Designing a minibinder for a winged helix-turn-helix protein

A tryptophan on a helix rich in glutamates was the most distinctive residue of the site. It belonged to the target, a winged helix-turn-helix domain-containing protein from Lachnospiraceae, and facing it was a 66-residue minibinder with two helices. All structures and effects on binding described here came from computational prediction, and none was measured in a laboratory.

Target sequence: MTVRELALNLADMTVHYGGHREELTKNESRILACLMRKELWTKEEIVEDLWSNSLYIDENTLYVNINRLRDKLKRMGAEGFIRTVRGVGYRL

Starting binder: SRARERRLQPRFNRLEARRRELRRALHEAQQNGDEEAVRRVQAEKNALKEETSVALRPLLEEMEAQ

Predicted complex (target, then binder):
Amino acid sequence: MTVRELALNLADMTVHYGGHREELTKNESRILACLMRKELWTKEEIVEDLWSNSLYIDENTLYVNINRLRDKLKRMGAEGFIRTVRGVGYRL
Amino acid sequence: SRARERRLQPRFNRLEARRRELRRALHEAQQNGDEEAVRRVQAEKNALKEETSVALRPLLEEMEAQ
């Protein structure tokens, strides 16, 4: 799946941008897939989606995973792609 | 506006807190095999999803106006 030239491969859990690639965890892959499907996700919406896929995280773990995902995107030249909407959640 | 945001944020926070409660209740009902509870909780979650969407629209419009 591709949004803003980010290409996510869910089969091997890799993300590609600008000729770079990073390996993602299951949590990171699912979170990025959410953010690529619609314009804004509340924190609870993301957590709900992960739980429906048997990934039982809480908001604190979501925060940690968002930051890890940001670091991976930064290494690829996609810094700032995941934006925090204060008091609500995240968008791409 | 910040005044408008302050009025909308508490309602949004309450809806999200209730949504979290229903997420946990749905998981428990599924673990217990309680099909009636699953249907009941899912119906409440669907109604809350709609209410949350309504609460979010003004916040999204304010963000886009910036």
């Amino acid at each position: 799946m591709t949004v803003r030239e980010l290409a996510l491969n869910l089969a091997d859990m890799t993300v590609h941008y600008g000729g770079h690639r990073e390996e993602l965890t299951k949590n990171e892959s699912r979170i990025l897939a959410c953010l690529m499907r619609k314009e804004l996700w509340t924190k609870e919406e993301i957590v709900e989606d992960l739980w429906s896929n048997s990934l039982y995280i809480d908001e604190n773990t979501l925060y940690v995973n968002i930051n890890r995902l940001r670091d991976k995107l930064k290494r690829m030249g996609a810094e700032g792609f995941i934006r925090t909407v204060r008091g609500v959640g995240y968008r791409l | 506006s910040r005044a408008r945001e302050r009025r909308l944020q508490p309602r949004f926070n309450r809806l999200e807190a209730r949504r979290r409660e229903l997420r946990r209740a749905l998981h428990e009902a599924q673990q217990n095999g309680d099909e009636e509870a699953v249907r009941r909780v899912q119906a409440e979650k669907n109604a809350l999803k709609e209410e949350t969407s309504v609460a979010l629209r003004p916040l999204l419009e304010e963000m886009e106006a910036q």

In the starting model, the binder's first helix ran from target G87 and V88, past T42 and the acidic E44, E45 and E48, to W51 and Y56. Its second helix reached target E48, V88 and L40. All substitutions below were made in the binder, each step starting from the best design so far.

1. The first step changed R to L at position 23 and E to Y at position 64. On the first helix, R23 had lain against target E44, V47, E48 and W51 and formed a salt bridge with E44; on the second, E64 had sat near the like-charged target E39. The binder showed a large predicted loss in affinity relative to the starting design. It could not be placed reliably, so its new contacts were unknown. Leucine keeps some of arginine's hydrocarbon surface but none of its charge, which may have outweighed any relief of repulsion at position 64.

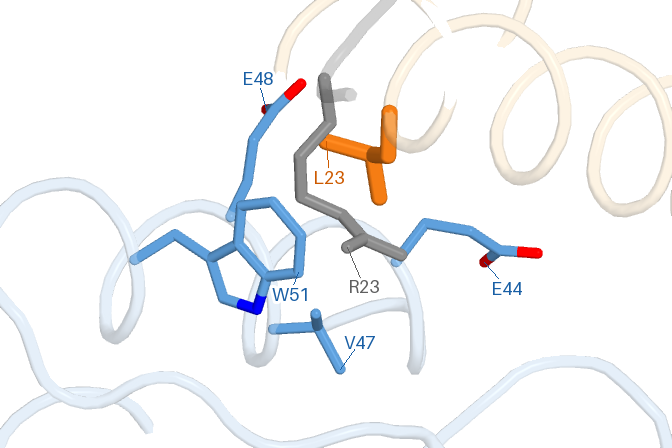
R to L at position 23, with the old side chain in gray, the new one in orange, and target E44, V47, E48 and W51 in blue. Here and below, any dashes link polar atoms that lie close in one sampled model; the description keeps to bonds found in a majority of the models.

2. This step changed R to Y at position 23 and H to Y at position 27. R23 had paired with target E44, while H27, a helical turn away, had rested on target W51 and Y56. Predicted affinity went down sharply, and no dependable complex emerged. Tyrosines can stack with aromatic residues, but here they probably could not replace a flexible cation beside glutamates.

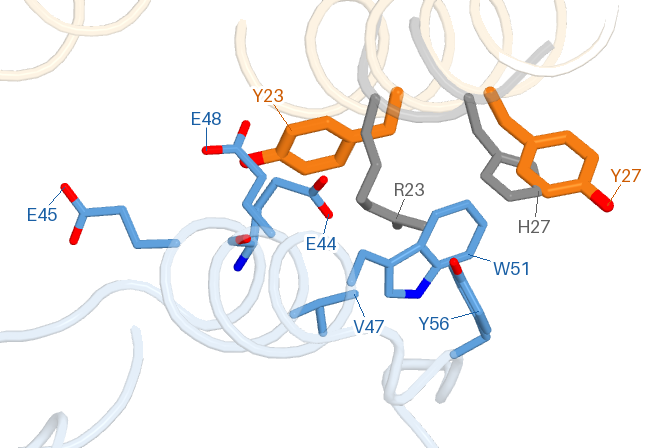
R to Y at position 23 and H to Y at position 27, with target E44, E48, W51 and Y56.

3. Next came F to S at position 12 and R to K at position 20. F12 had covered target T42 and V88, and R20 had formed salt bridges with target E44 and E59. Of the two designs, the better predicted binder was by far the starting one. The variant's placement was uncertain. Serine gave up a broad nonpolar surface and lysine kept the charge with less reach, so either could have contributed.

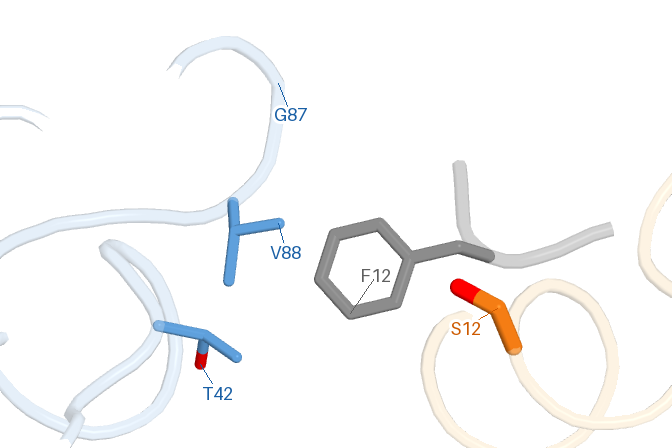
F to S at position 12, with target T42, G87 and V88.

4. This step combined R to V at position 20, R to Y at position 23 and H to Y at position 27. The old residues had spanned the target from E44 and E59 to W51 and Y56. The change greatly decreased modelled affinity and left no trustworthy binding geometry. Removing both arginines likely left the target's acidic patch short of countercharge.

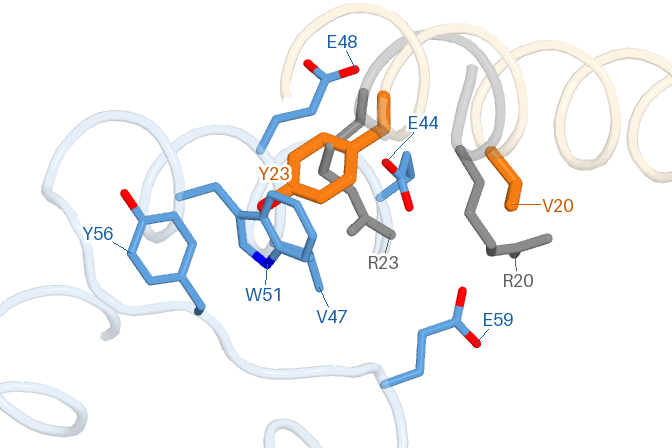
R to Y at position 23 and R to V at position 20, with target E44, E48, W51 and E59.

5. The substitutions were E to L at position 16, K to I at position 45 and E to M at position 64. E16 had hydrogen-bonded to target T42 and the backbone of E44, K45 had paired with target E48, and E64 had lain near target E39. The binder showed a steep computed loss in affinity, with no credible position on the target. Nonpolar side chains could supply neither the hydrogen bonds nor the salt bridge, a plausible combined cost.

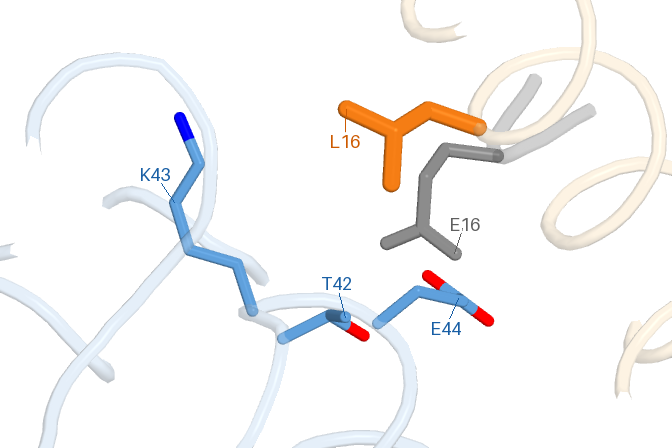
E to L at position 16, with target T42, K43 and E44.

6. This step changed N to F at position 13, R to Y at position 19 and L to D at position 56. N13 had grazed target G87, R19 had formed salt bridges with target E45 and E48, and L56 had leaned on target V88. Expected affinity fell a long way, and the new contacts could not be established. Losing a cation near glutamates and setting a carboxylate beside valine were both possible causes.

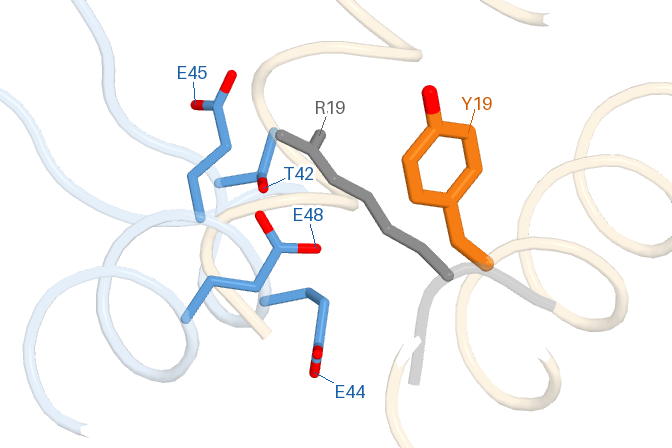
R to Y at position 19, with target T42, E44, E45 and E48.

7. Here the substitutions were R to H at position 20 and R to S at position 23. Both arginines had paired with target E44, and R20 also with E59. The starting design was predicted to be much the better binder, and the variant found no well-defined fit. Histidine is mostly neutral and serine very short, so charge pairing and packing probably both suffered.

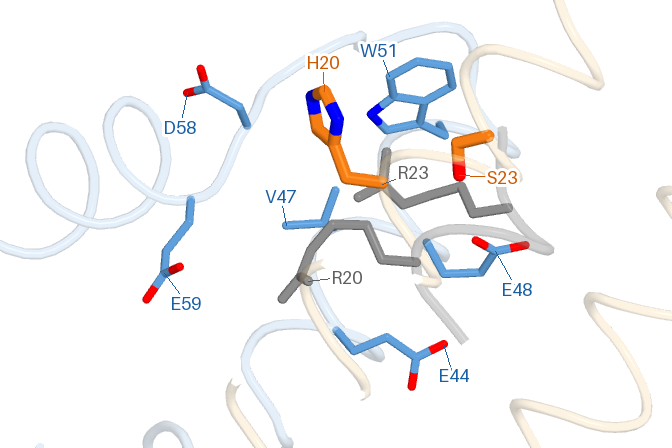
R to S at position 23 and R to H at position 20, with target E44, E48, W51 and E59.

8. This step changed F to W at position 12, E to L at position 16 and R to H at position 23. Along one face of the first helix, these residues had met target V88, T42, E44 and W51, among others. The change strongly decreased predicted affinity, leaving the interface unresolved. A bulkier ring, a lost polar group and a lost charge could each have mattered, and their effects could not be separated.

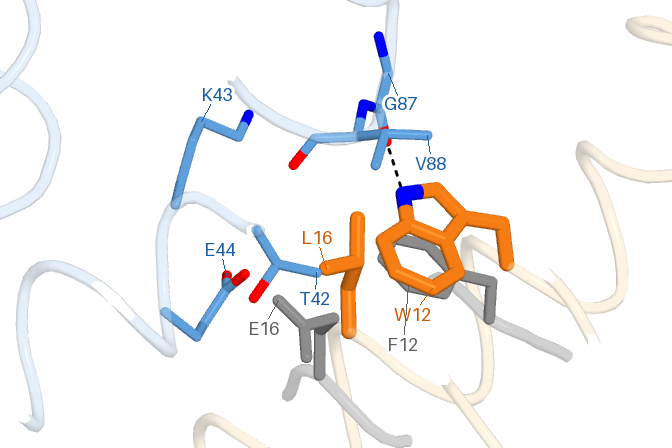
F to W at position 12 and E to L at position 16, with target T42, E44, G87 and V88.

9. Next came N to L at position 13, R to D at position 19 and H to S at position 27. N13 had brushed target G87, R19 had paired with target E45 and E48, and H27 had contacted target W51 and Y56. The binder showed a large modelled loss in affinity and could not be positioned with confidence. Aspartate was likely repelled by the glutamates, while serine offered the aromatic rings little surface.

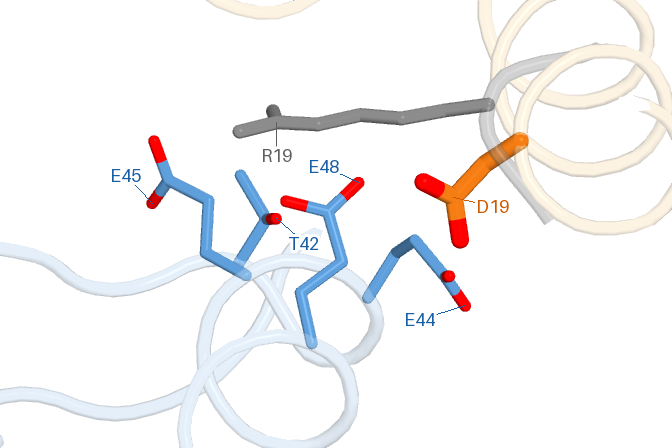
R to D at position 19, with target T42, E44, E45 and E48.

10. The substitutions were E to Q at position 16, Q to K at position 30 and L to V at position 48. Only E16 had made steady contact, with target T42 and the backbone of E44. Predicted affinity held about steady, and the starting design remained the best design so far. Q16 only skimmed T42 and E44, while K30 and V48 made no lasting contact. This suggested that glutamate's charge and hydrogen bonds were dispensable when a polar side chain of similar shape took its place.

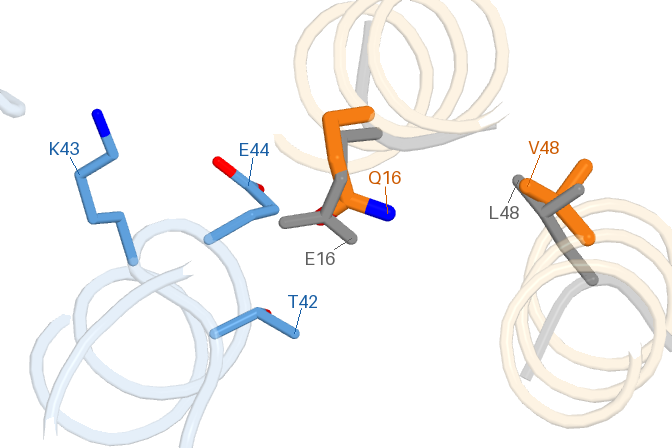
E to Q at position 16 and L to V at position 48, with target T42, K43 and E44.

11. This step changed E to D at position 16 and L to S at position 60. E16 had met target T42 and E44, and L60, on the second helix, had rested against target L40. Of the two designs, the starting one was computed to bind far better. No reliable arrangement was found for the variant. Aspartate may have been too short for its site, or serine may have cost an important leucine-to-leucine contact.

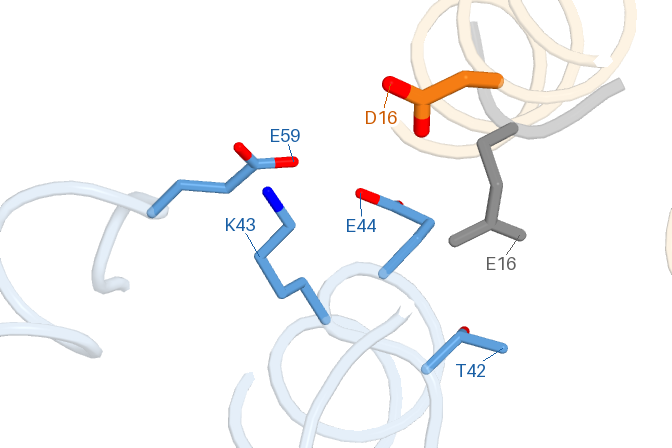
E to D at position 16, with target T42, K43, E44 and E59.

12. Here the substitutions were L to V at position 48 and M to R at position 63, both on the second helix. L48 had made no steady contact, and M63 had lightly touched target V85 and R91. The change increased predicted affinity, and both substitutions were carried forward. R63 lay along target R86 and hydrogen-bonded to its backbone despite their like charges, while V48 stayed out of the interface. Elsewhere, binder R19 lost its salt bridge to target E45, and binder R20 its packing against target E44. The new R86 contacts were the likelier source of the gain, since V48 had also appeared in the neutral step 10, although neither substitution was tested alone.

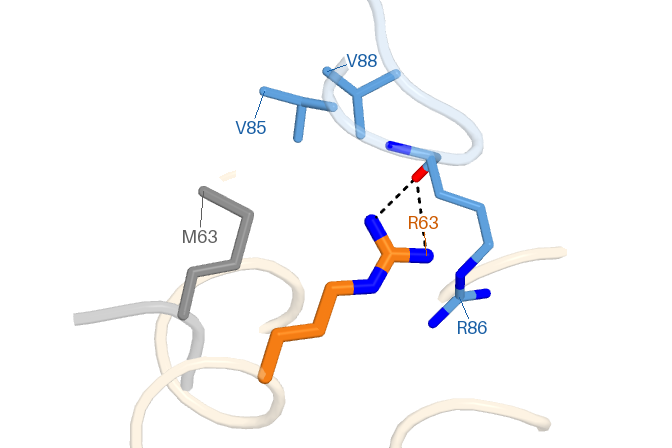
M to R at position 63, with target V85, R86 and V88.

13. This step changed A to Q at position 25 and A to E at position 37, one on each helix. Neither alanine had touched the target consistently. The binder showed rough parity in predicted affinity with the best design so far, and the substitutions were not kept. The new side chains also lacked steady contacts, which probably explained their small effect.

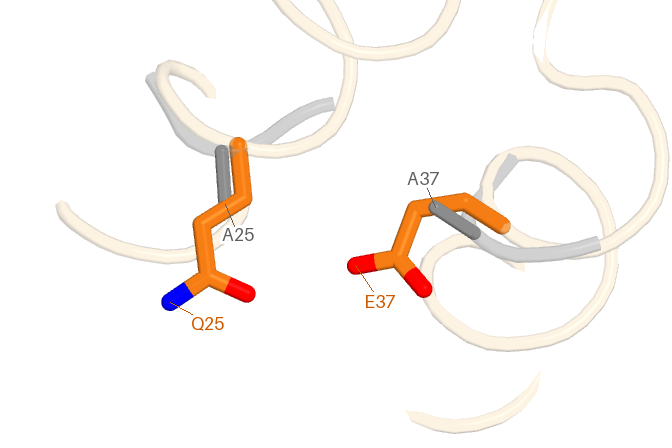
A to Q at position 25 and A to E at position 37, with no target residue near enough to draw.

14. Next came R to Q at position 18 on the first helix and K to V at position 49 on the second. Neither old residue had made steady contact with the target. Computed affinity went down heavily, and the complex became uncertain. The contacts did not explain this. Valine's low helix propensity, or reduced positive charge facing an acidic site, might have played a part.

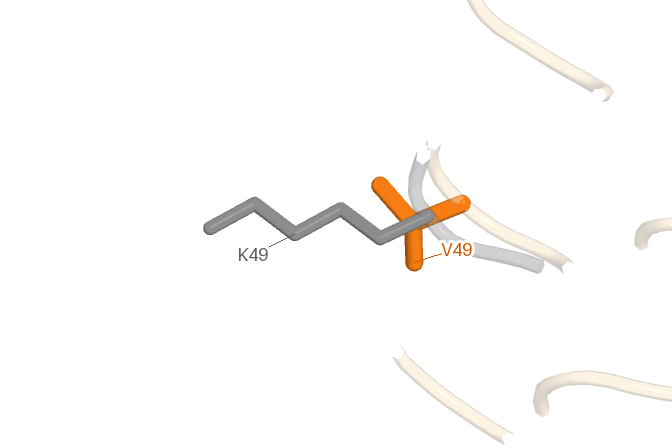
K to V at position 49, with no target residue near enough to draw.

15. The substitutions were E to Y at position 16 and R to K at position 19. E16 had hydrogen-bonded to target T42 and E44, while R19 by now lay against target E44 and paired with E48. The better predicted binder, by a wide margin, was the best design so far. The variant had no convincing placement. Tyrosine may have been too bulky so near the target backbone, and lysine lacks arginine's flat guanidinium group.

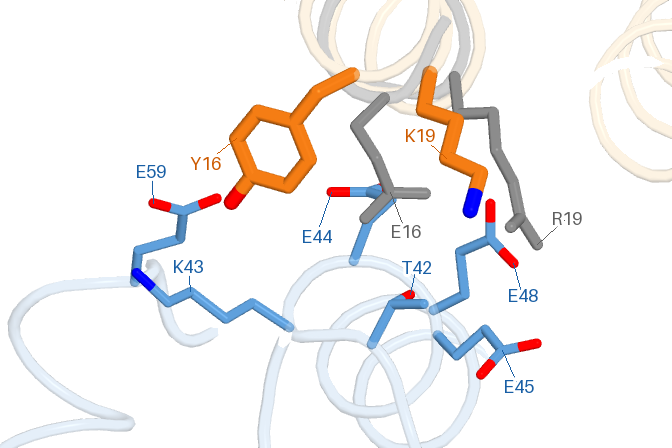
E to Y at position 16 and R to K at position 19, with target T42, E44, E45 and E48.

16. This step changed P to G at position 10 and E to S at position 21 on the first helix, and A to R at position 47 on the second. None of the old residues had engaged the target steadily. The change increased modelled affinity, and all three substitutions were carried forward. The new residues made no steady contacts either, so any explanation was indirect. Removing proline may have relaxed the first helix, and the added net positive charge may have suited the acidic site.

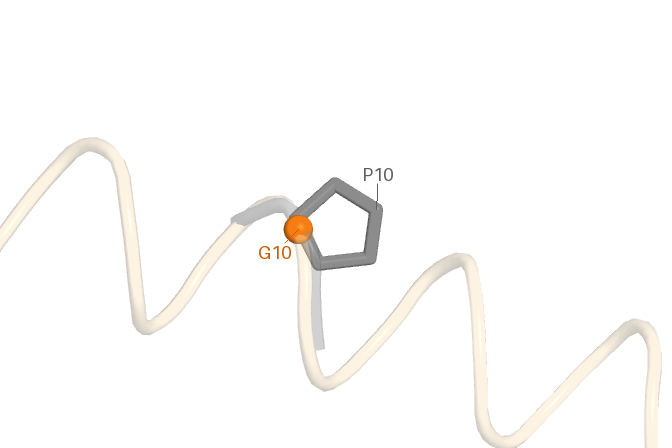
P to G at position 10, with no target residue near enough to draw.

17. Here the substitutions were E to K at position 16 and R to L at position 20. E16 had retained its hydrogen bonds to target T42 and E44, and R20 had paired with target E59. The binder showed a large predicted loss in affinity relative to the best design so far, and its contacts could not be assigned. Lysine probably fitted poorly at the start of a target helix, where backbone amides favor hydrogen-bond acceptors, and leucine could not pair with E59.

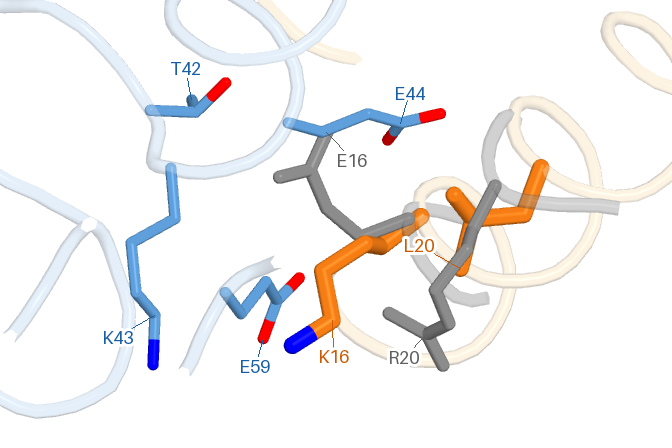
E to K at position 16 and R to L at position 20, with target T42, K43, E44 and E59.

18. This step changed E to H at position 16, R to H at position 19 and R to W at position 63. E16 had met target T42 and E44, R19 target E44 and E48, and R63 target R86. Expected affinity dropped steeply, with no dependable model of the complex. The rigid rings likely could not reproduce the reach and polar contacts of the flexible side chains they replaced.

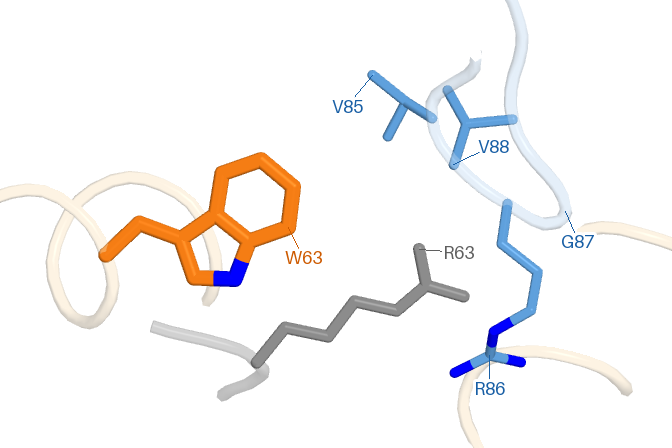
R to W at position 63, with target V85, R86, G87 and V88.

The best design overall came from step 16. It carried G10, S21, R47, V48 and R63, and was predicted to bind far better than the starting design. Its confidently modelled interface also included a salt bridge from binder E5 to target R86.

Final binder: SRARERRLQGRFNRLEARRRSLRRALHEAQQNGDEEAVRRVQAEKNRVKEETSVALRPLLEEREAQ

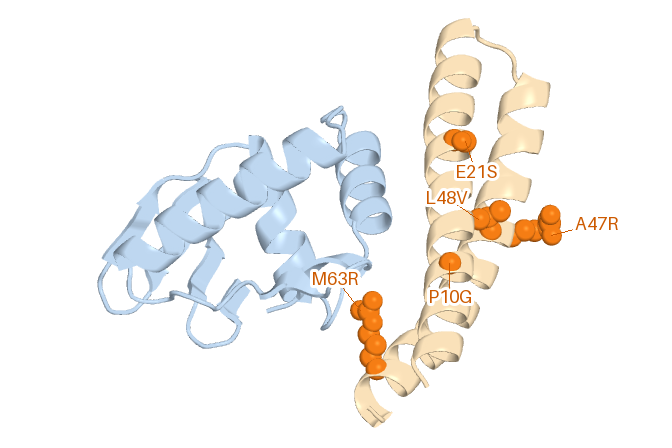
The whole final complex, with the target in pale blue, the binder in pale orange and the side chains that differ from the start as orange spheres.

The predictions favored long, positively charged side chains facing the target's glutamates: binder R19 and K45 at target E48, R20 at E59, and R23 at E44, where it also lay against V47 and W51. Around these, they favored ring or nonpolar packing, with binder F12 on target T42 and V88, H27 on W51 and Y56, L56 on V88, and L60 on L40. Binder Q9 and R63 supplied hydrogen bonds to the target backbone at G87 and R86, and position 16 suited glutamate or the similarly shaped glutamine.

Because substitutions always came in groups, these preferences remained inferences. The predictions argued against replacing the central arginines, putting small polar or acidic residues at the nonpolar contacts, and giving position 16 a shorter, nonpolar, aromatic or basic side chain. They also argued against treating positions outside the interface as free to vary, since changes there moved predicted affinity in both directions.